Designing a minibinder against a bacterial topoisomerase

The target is a bacterial topoisomerase, or possibly one domain of it. Its binding site combines hydrophobic and acidic side chains on helices and neighbouring loops.

Target sequence: MEEKLFAEFITLLRKKSESTPVIVEGKNDEKLLRRFGIKNIYTLSGKNYFDLVEQLGEQTHEVILLTDVDPQGEKIFKKLSQILEGFNVRVDSSFREYLKKLGVKEVEELKLLLFKG

Starting minibinder, 94 residues: SRRVARAADAFFRQLHERYGVPESKARWGARFMKLAFLHQEDEEEARDVLRRFFRRQFPAVAGNPLVREGLEILIDIVVEGMRETARERARANQ

In silico complex, binder last:
């Protein structure tokens, strides 16, 4: 079950990331996702949220938001979602729900699931 | 506030009408200023973010002295709006 959910997450995320920006908190998260062929990755890495919006550009109308699944990551998720929605950017939270179902707190922890196989 | 929204719309409308900035880019710029008011909490950081944004995204007009002066006036209006919000929040707390 866990392996099926992980494979589904990676497959769907890889496909959608071809056309949709993926926002993660840190560079280790980005590095892990790139190893799985996920594209268009942007990191929060101490940026002001408005610098991130500028980096995404006026042409961006949807993003995948993958902040950590913990109290601080939830605060970031809510605040950044409000800002992005103000710019008429739709926030896809469905991939973050996969992290919750997998029981991991951050994207980087997905590598731990690779050793169960 | 309405004052921030009016100032941002007026400034970016002039960039479109007088300086040839595409209308969609001007609207995006105005939205950036309005949302910075609502979601920024540190005045110094807000000024820095707004100046960086304008310089990088509107380079063709950023060197014009009248545009630079207008931008600083707009940023001052944004920061005053942030101060008004902070004062209102302080009053609501006893």
């Amino acid at each position: 079950m866990e392996e099926k959910l992980f494979a589904e997450f990676i497959t769907l995320l890889r496909k959608k990331s071809e056309s949709t920006p993926v926002i993660v908190e840190g560079k280790n998260d980005e590095k892990l996702l790139r190893r799985f062929g996920i594209k268009n990755i942007y990191t929060l890495s101490g940026k002001n949220y408005f610098d991130l919006v500028e980096q995404l550009g006026e042409q961006t109308h949807e993003v995948i938001l993958l902040t950590d699944v913990d109290p601080q990551g939830e605060k970031i998720f809510k605040k950044l979602s409000q800002i992005l929605e103000g710019f008429n950017v739709r926030v896809d939270s469905s991939f973050r729900e996969y992290l919750k179902k997998l029981g991991v707190k951050e994207v980087e922890e997905l590598k731990l699931l690779l050793f169960k196989g | 506030s309405r004052r921030v929204a009016r100032a941002a719309d007026a400034f970016f409308r002039q960039l479109h009408e007088r300086y040839g900035v595409p209308e969609s880019k001007a609207r995006w710029g105005a939205r950036f200023m309005k949302l910075a008011f609502l979601h920024q909490e540190d005045e110094e950081e807000a000024r820095d973010v707004l100046r960086r944004f304008f310089r990088r995204q509107f380079p063709a007009v950023a060197g014009n002295p009248l545009v630079r002066e207008g931008l600083e006036i707009l940023i001052d209006i944004v920061v005053e709006g942030m101060r008004e919000t902070a004062r209102e929040r302080a009053r609501a707390n006893q």

On the target, F50, V53, I83, G86 and F87 form a nonpolar patch, accompanied by polar N48, basic K79 and acidic D51, E54 and E58. The binder meets this surface with helices 2 and 3 and the loop between them. Nothing here is measured in a lab: the structures are predicted, and each effect is judged by how a model rates the interface.

Each mutant is made from the current lead, the best design so far, and compared with it. All mutations are in the binder.

Problem: What does A8T, in helix 1, do to the starting design?

Solution: Predicted affinity falls sharply. A8 has no steady contact with the target, yet with threonine the model cannot place the binder reliably. The contacts do not explain this; the branched side chain may disturb the binder's own fold.

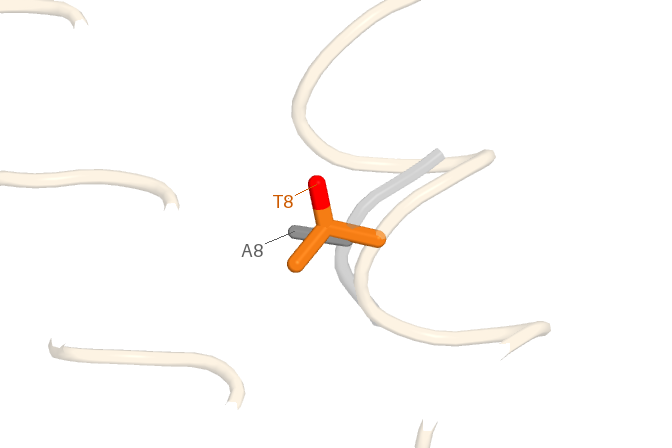
A8T, with no target residue near enough to draw; close-ups show the old side chain in gray, the new one in orange and target residues in blue. These views use one predicted model apiece and draw its polar contacts as dashes; a bond that most other predictions lack is treated as absent in the text.

Problem: What happens when helix 3 takes both E45W and R52Q?

Solution: The mutant is far less likely to bind, by the model. In the current lead, E45 hydrogen-bonds to target N48 and R52 forms a salt bridge with target D51. The mutant has no dependable binding position, and the effects of the two mutations cannot be separated.

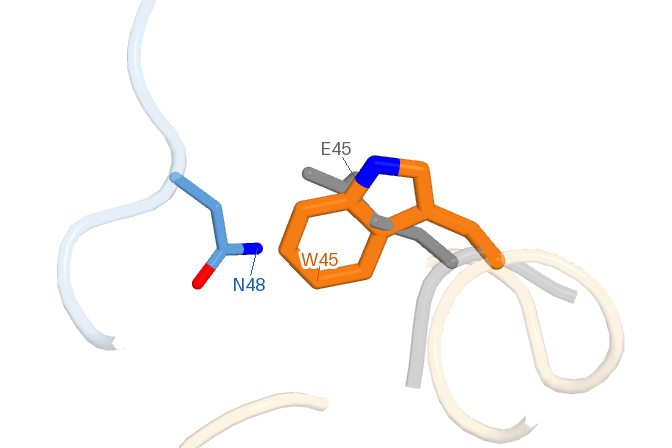
E45W beside target N48, with the mutant laid onto the earlier design's pose.

Problem: How does R31A, in helix 2, fare?

Solution: It brings a large predicted loss. R31 hydrogen-bonds to the backbone of target G86 and lies against target F87. Alanine has neither the reach nor the side-chain donors for this, and the modelled complex becomes uncertain, suggesting that arginine anchors this edge.

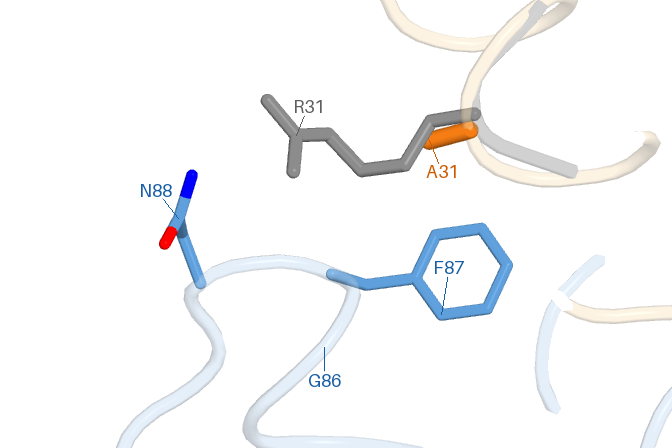
R31A with target G86, F87 and N88.

Problem: What is the effect of A36S, in helix 2?

Solution: Predicted binding is improved, and this mutant becomes the current lead. Alanine rests against target F50, whereas serine only grazes it. A small polar group may suit the spot, but no new contact accounts for the gain.

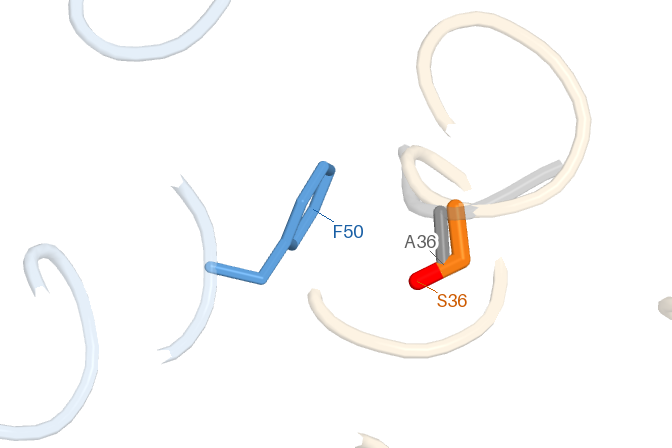
A36S next to target F50.

Problem: What follows from L71V, in helix 4?

Solution: Predicted affinity rises, so V71 is carried forward with S36. Neither leucine nor the smaller valine makes steady contact with the target. The effect is presumably indirect, perhaps through the way the binder's helices fit together.

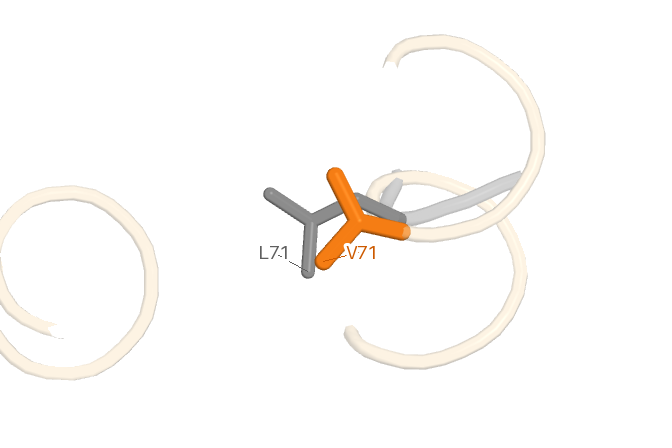
L71V, with no target residue close enough to show.

Problem: How does the model respond to L35M, in helix 2?

Solution: There is a predicted gain, and M35 joins the current lead. Leucine contacts target F50, G86 and F87; methionine keeps these and also reaches I83. Its flexible, unbranched chain probably follows the nonpolar surface more closely.

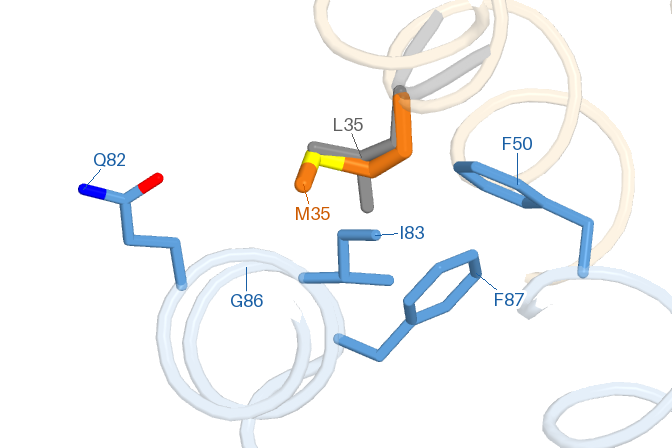
L35M among target F50, Q82, I83, G86 and F87.

Problem: What does adding a hydroxyl through F32Y, in helix 2, do?

Solution: Predicted binding is essentially unchanged, and F32 stays. Both rings sit against target F50, V53, E54 and F87. Tyrosine adds a hydrogen bond to the F50 backbone, while a backbone hydrogen bond between binder K25 and target E58 disappears, so the changes may cancel.

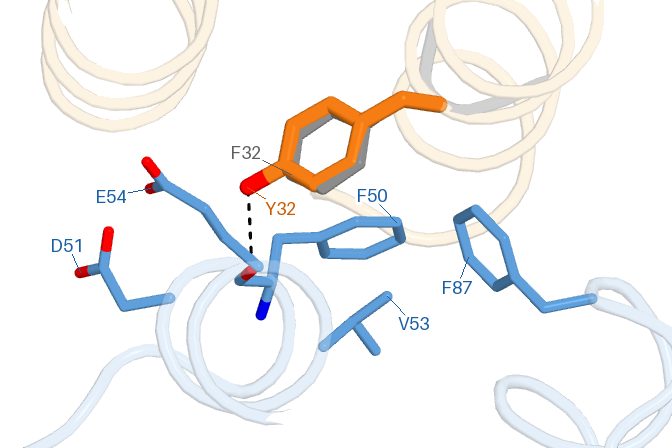
F32Y with target F50, D51, V53, E54 and F87.

Problem: With M35 and V71 in place, what does the reversal S36A do?

Solution: Predicted affinity is lower, so serine stays. Both side chains now only brush target F50. The result agrees with the earlier preference for serine, though the contacts again offer no explanation.

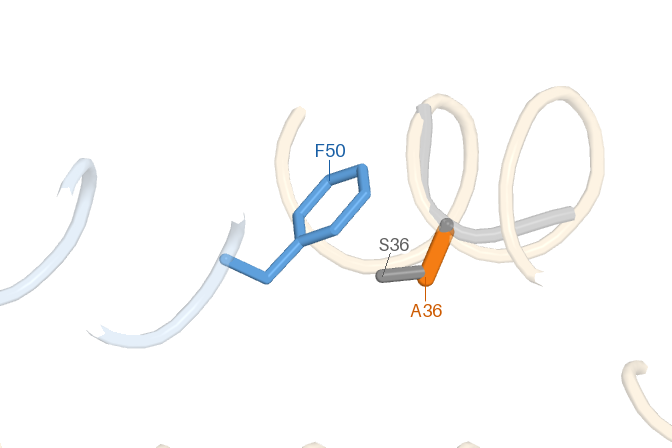
S36A beside target F50.

Problem: What about S36N, a larger polar residue at the same position?

Solution: Predicted binding is reduced. Asparagine presses against target F50, which serine hardly reaches. Its amide may be too bulky or poorly hydrated beside the ring; more contact need not mean a better interface.

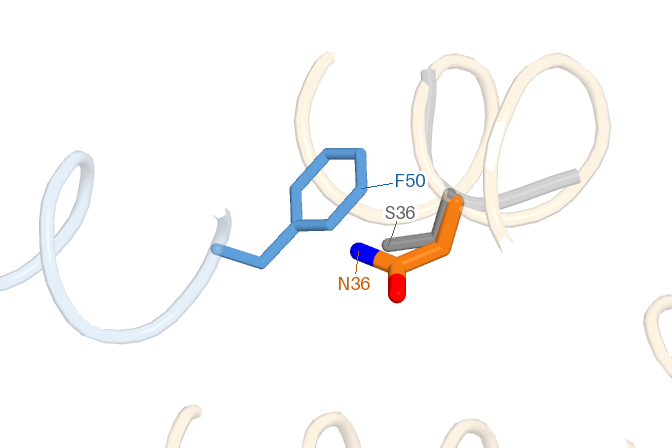
S36N beside target F50.

Problem: What comes of R52N, in helix 3?

Solution: Predicted affinity holds about level, and the current lead keeps arginine. The salt bridge to target D51 is gone, and asparagine only skims target E54. That bridge appears dispensable, perhaps because binder R56 also pairs with D51.

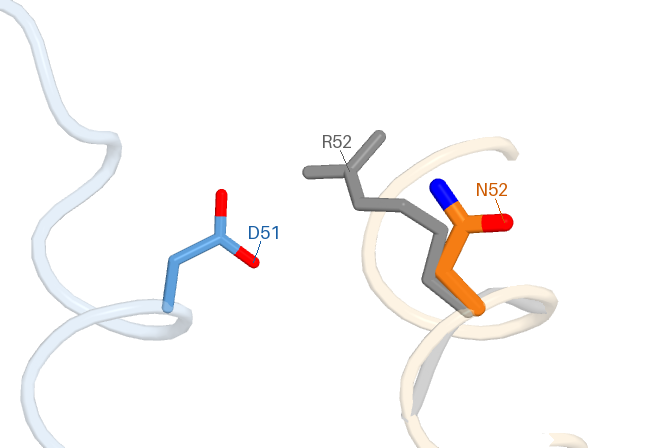
R52N near target D51.

Problem: How does S36A fare together with E41H, in the loop after helix 2?

Solution: The pair gives a predicted loss. Position 36 stays in marginal contact with target F50, while histidine gives up the faint contact of E41 with target K79. S36A alone also lowers predicted affinity, so E41H need not be responsible.

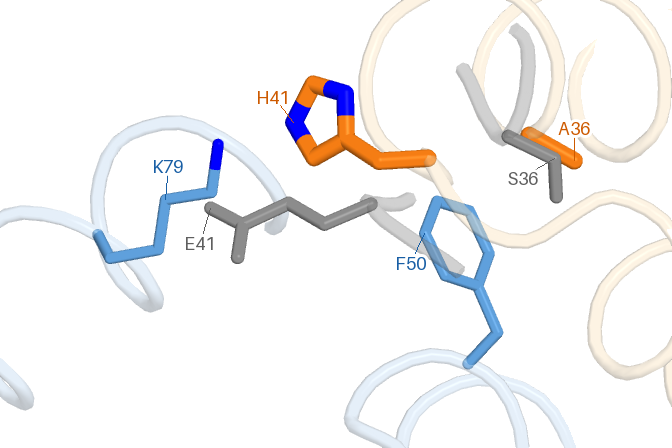
S36A and E41H with target F50 and K79.

Problem: What does Q40L do in that same loop?

Solution: This mutant is less likely to bind, by the model. Glutamine lies against target F50 and hydrogen-bonds to target N48. Leucine keeps only the nonpolar contact, so the missing hydrogen bond is the likely cost.

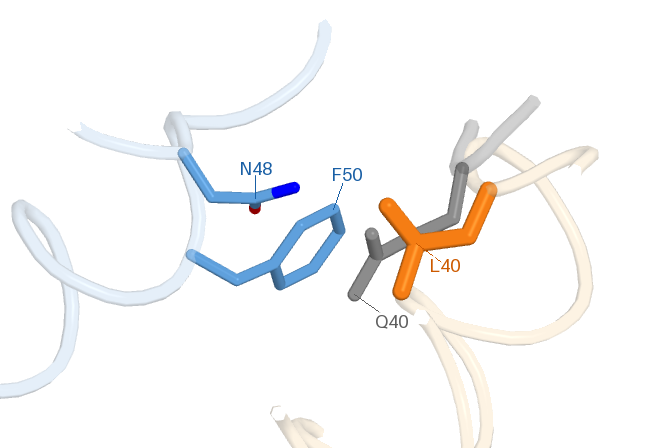
Q40L with target N48 and F50.

Problem: What results from combining F32L in helix 2 with F53N in helix 3?

Solution: Predicted affinity falls steeply. In the current lead, F32 contacts target F50, V53, E54 and F87, and binder F53 lies against E54. With both rings removed, the model finds no convincing arrangement, and this mutant alone cannot show which removal matters more.

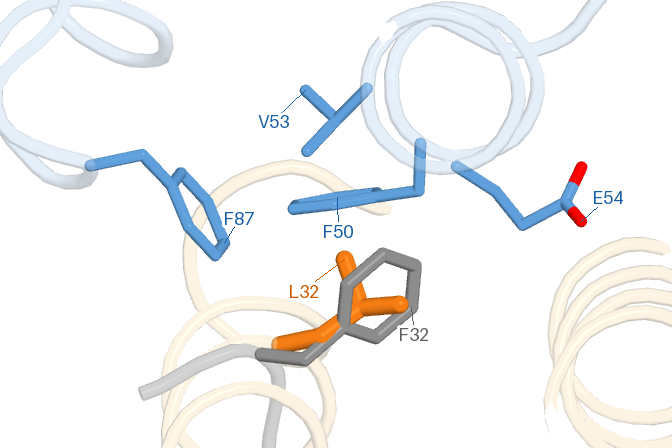
F32L from the double mutant, with target F50, V53, E54 and F87.

Problem: What happens when F37A, in helix 2, accompanies R52N?

Solution: Predicted affinity is higher, and both mutations enter the current lead. Position 37 has no steady target contact before or after, and N52 again trades the bridge to target D51 for a light touch on E54. Since R52N alone makes little difference, F37A seems to supply the gain, by itself or in combination. The contacts do not say why: binder R89 now approaches target K79, but like charges should repel.

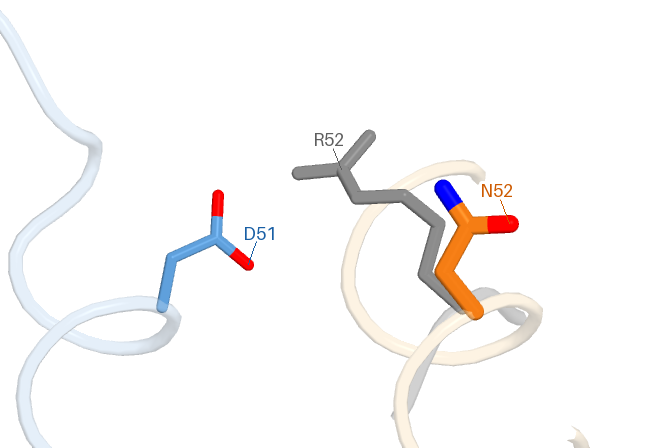
R52N from the double mutant, near target D51.

Problem: How does M35W, in helix 2, change things?

Solution: Predicted binding is reduced. Tryptophan keeps the contacts with target F50, G86 and F87 and adds a hydrogen bond to the G86 backbone, but misses I83. Leucine misses it too, which suggests that reaching I83 is part of methionine's advantage.

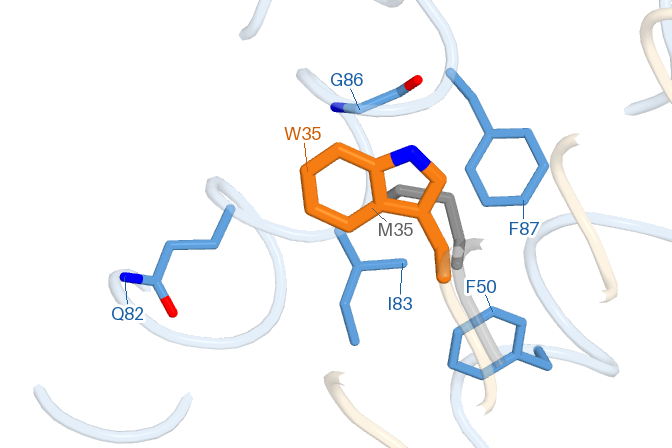
M35W among target F50, Q82, I83, G86 and F87.

Problem: What does F32L do on its own?

Solution: The predicted loss is large. Leucine touches the same target residues as phenylalanine, but its neighbours shift. Binder S36 and F53 settle against target F50, while M35 loses target G86, and H39 loses both its contact with F50 and its hydrogen bond to target K79. As tyrosine is tolerated, an aromatic ring probably keeps helix 2 seated.

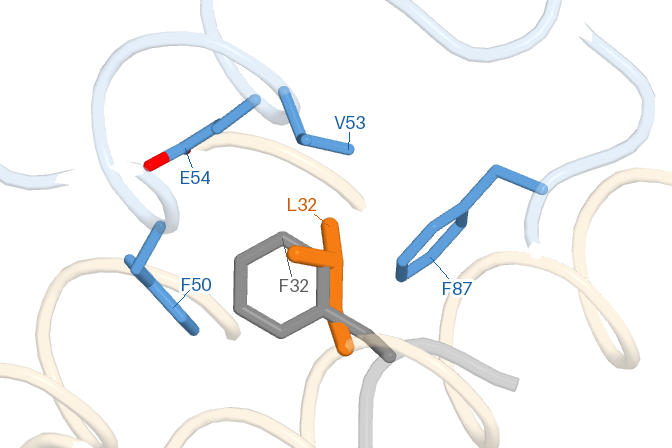
F32L with target F50, V53, E54 and F87.

Problem: What is the combined effect of M35T and F53N?

Solution: By the model, binding is much less likely. Threonine keeps target F50, I83 and F87 but loses G86, while asparagine stays against target E54 and adds a hydrogen bond to it. Binder S36 gains contact with F50, and H39 a backbone hydrogen bond to target K79. However, binder W28 loses target G57, and F32 loses target V53 and E54. The smaller side chains may loosen the nonpolar fit, though neither can be singled out.

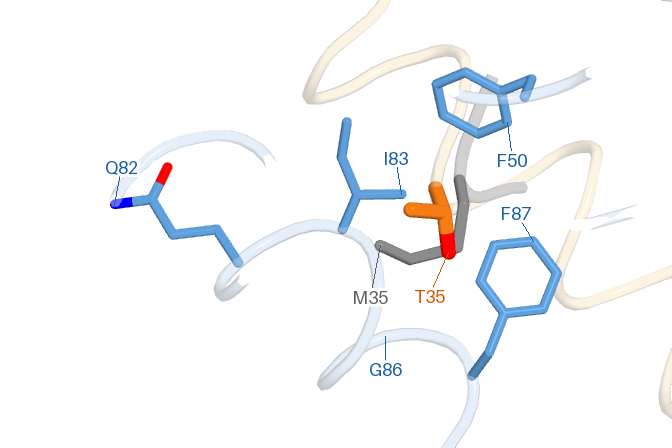
M35T from the double mutant, with target F50, Q82, I83, G86 and F87.

Problem: What does F53K, placing a positive charge in helix 3, do?

Solution: Predicted affinity is far lower. Lysine replaces the ring's contact with target E54 by salt bridges to D51 and E54. Meanwhile, binder W28 loses E54, and Q40 and E45 lose their hydrogen bonds to target N48. The ring probably supports the surrounding interface in a way that charge pairing cannot.

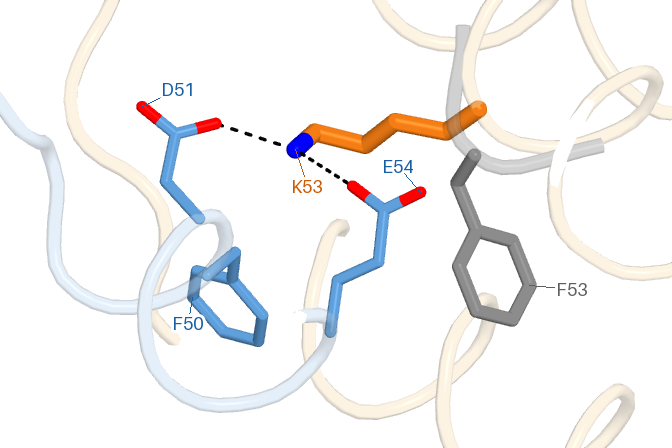
F53K with target F50, D51 and E54.

The best design in the series carries L35M, A36S, F37A, R52N and L71V. Its predicted binding is greatly improved over the start, and its interface is modelled with confidence.

Final sequence: SRRVARAADAFFRQLHERYGVPESKARWGARFMKMSALHQEDEEEARDVLRNFFRRQFPAVAGNPLVREGVEILIDIVVEGMRETARERARANQ

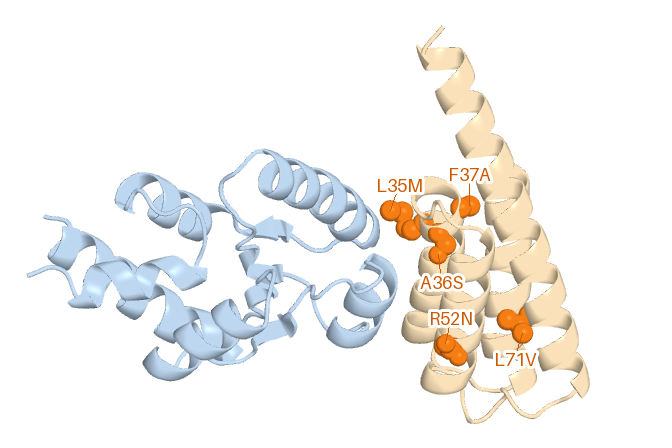
The whole final complex, with the target pale blue, the binder pale orange and side chains that differ from the start as orange spheres.

The predictions favor a binder that covers the target's nonpolar patch around F50 and F87 with an aromatic ring at position 32 and a flexible methionine at 35, flanked by W28 and H39. They also favor phenylalanine at binder position 53, against target E54, and serine at 36.

Around this core, the preferred polar contacts are R31 to the backbone of target G86 and Q40 to target N48. The final design also pairs binder E45 with N48, R56 and Q57 with the target's D51 and E54 region, and S24 and K25 with target E58, although none of these is varied alone. Position 52 needs no salt bridge. Away from the interface, the smaller V71 and probably A37 appear to help indirectly.

By the model, the changes to avoid are removing the rings at 32 or 53, trimming R31 to alanine, and placing threonine at 8, tryptophan at 35, asparagine at 36 or leucine at 40. An added hydrogen bond or salt bridge brings no predicted gain here when existing contacts are lost with it.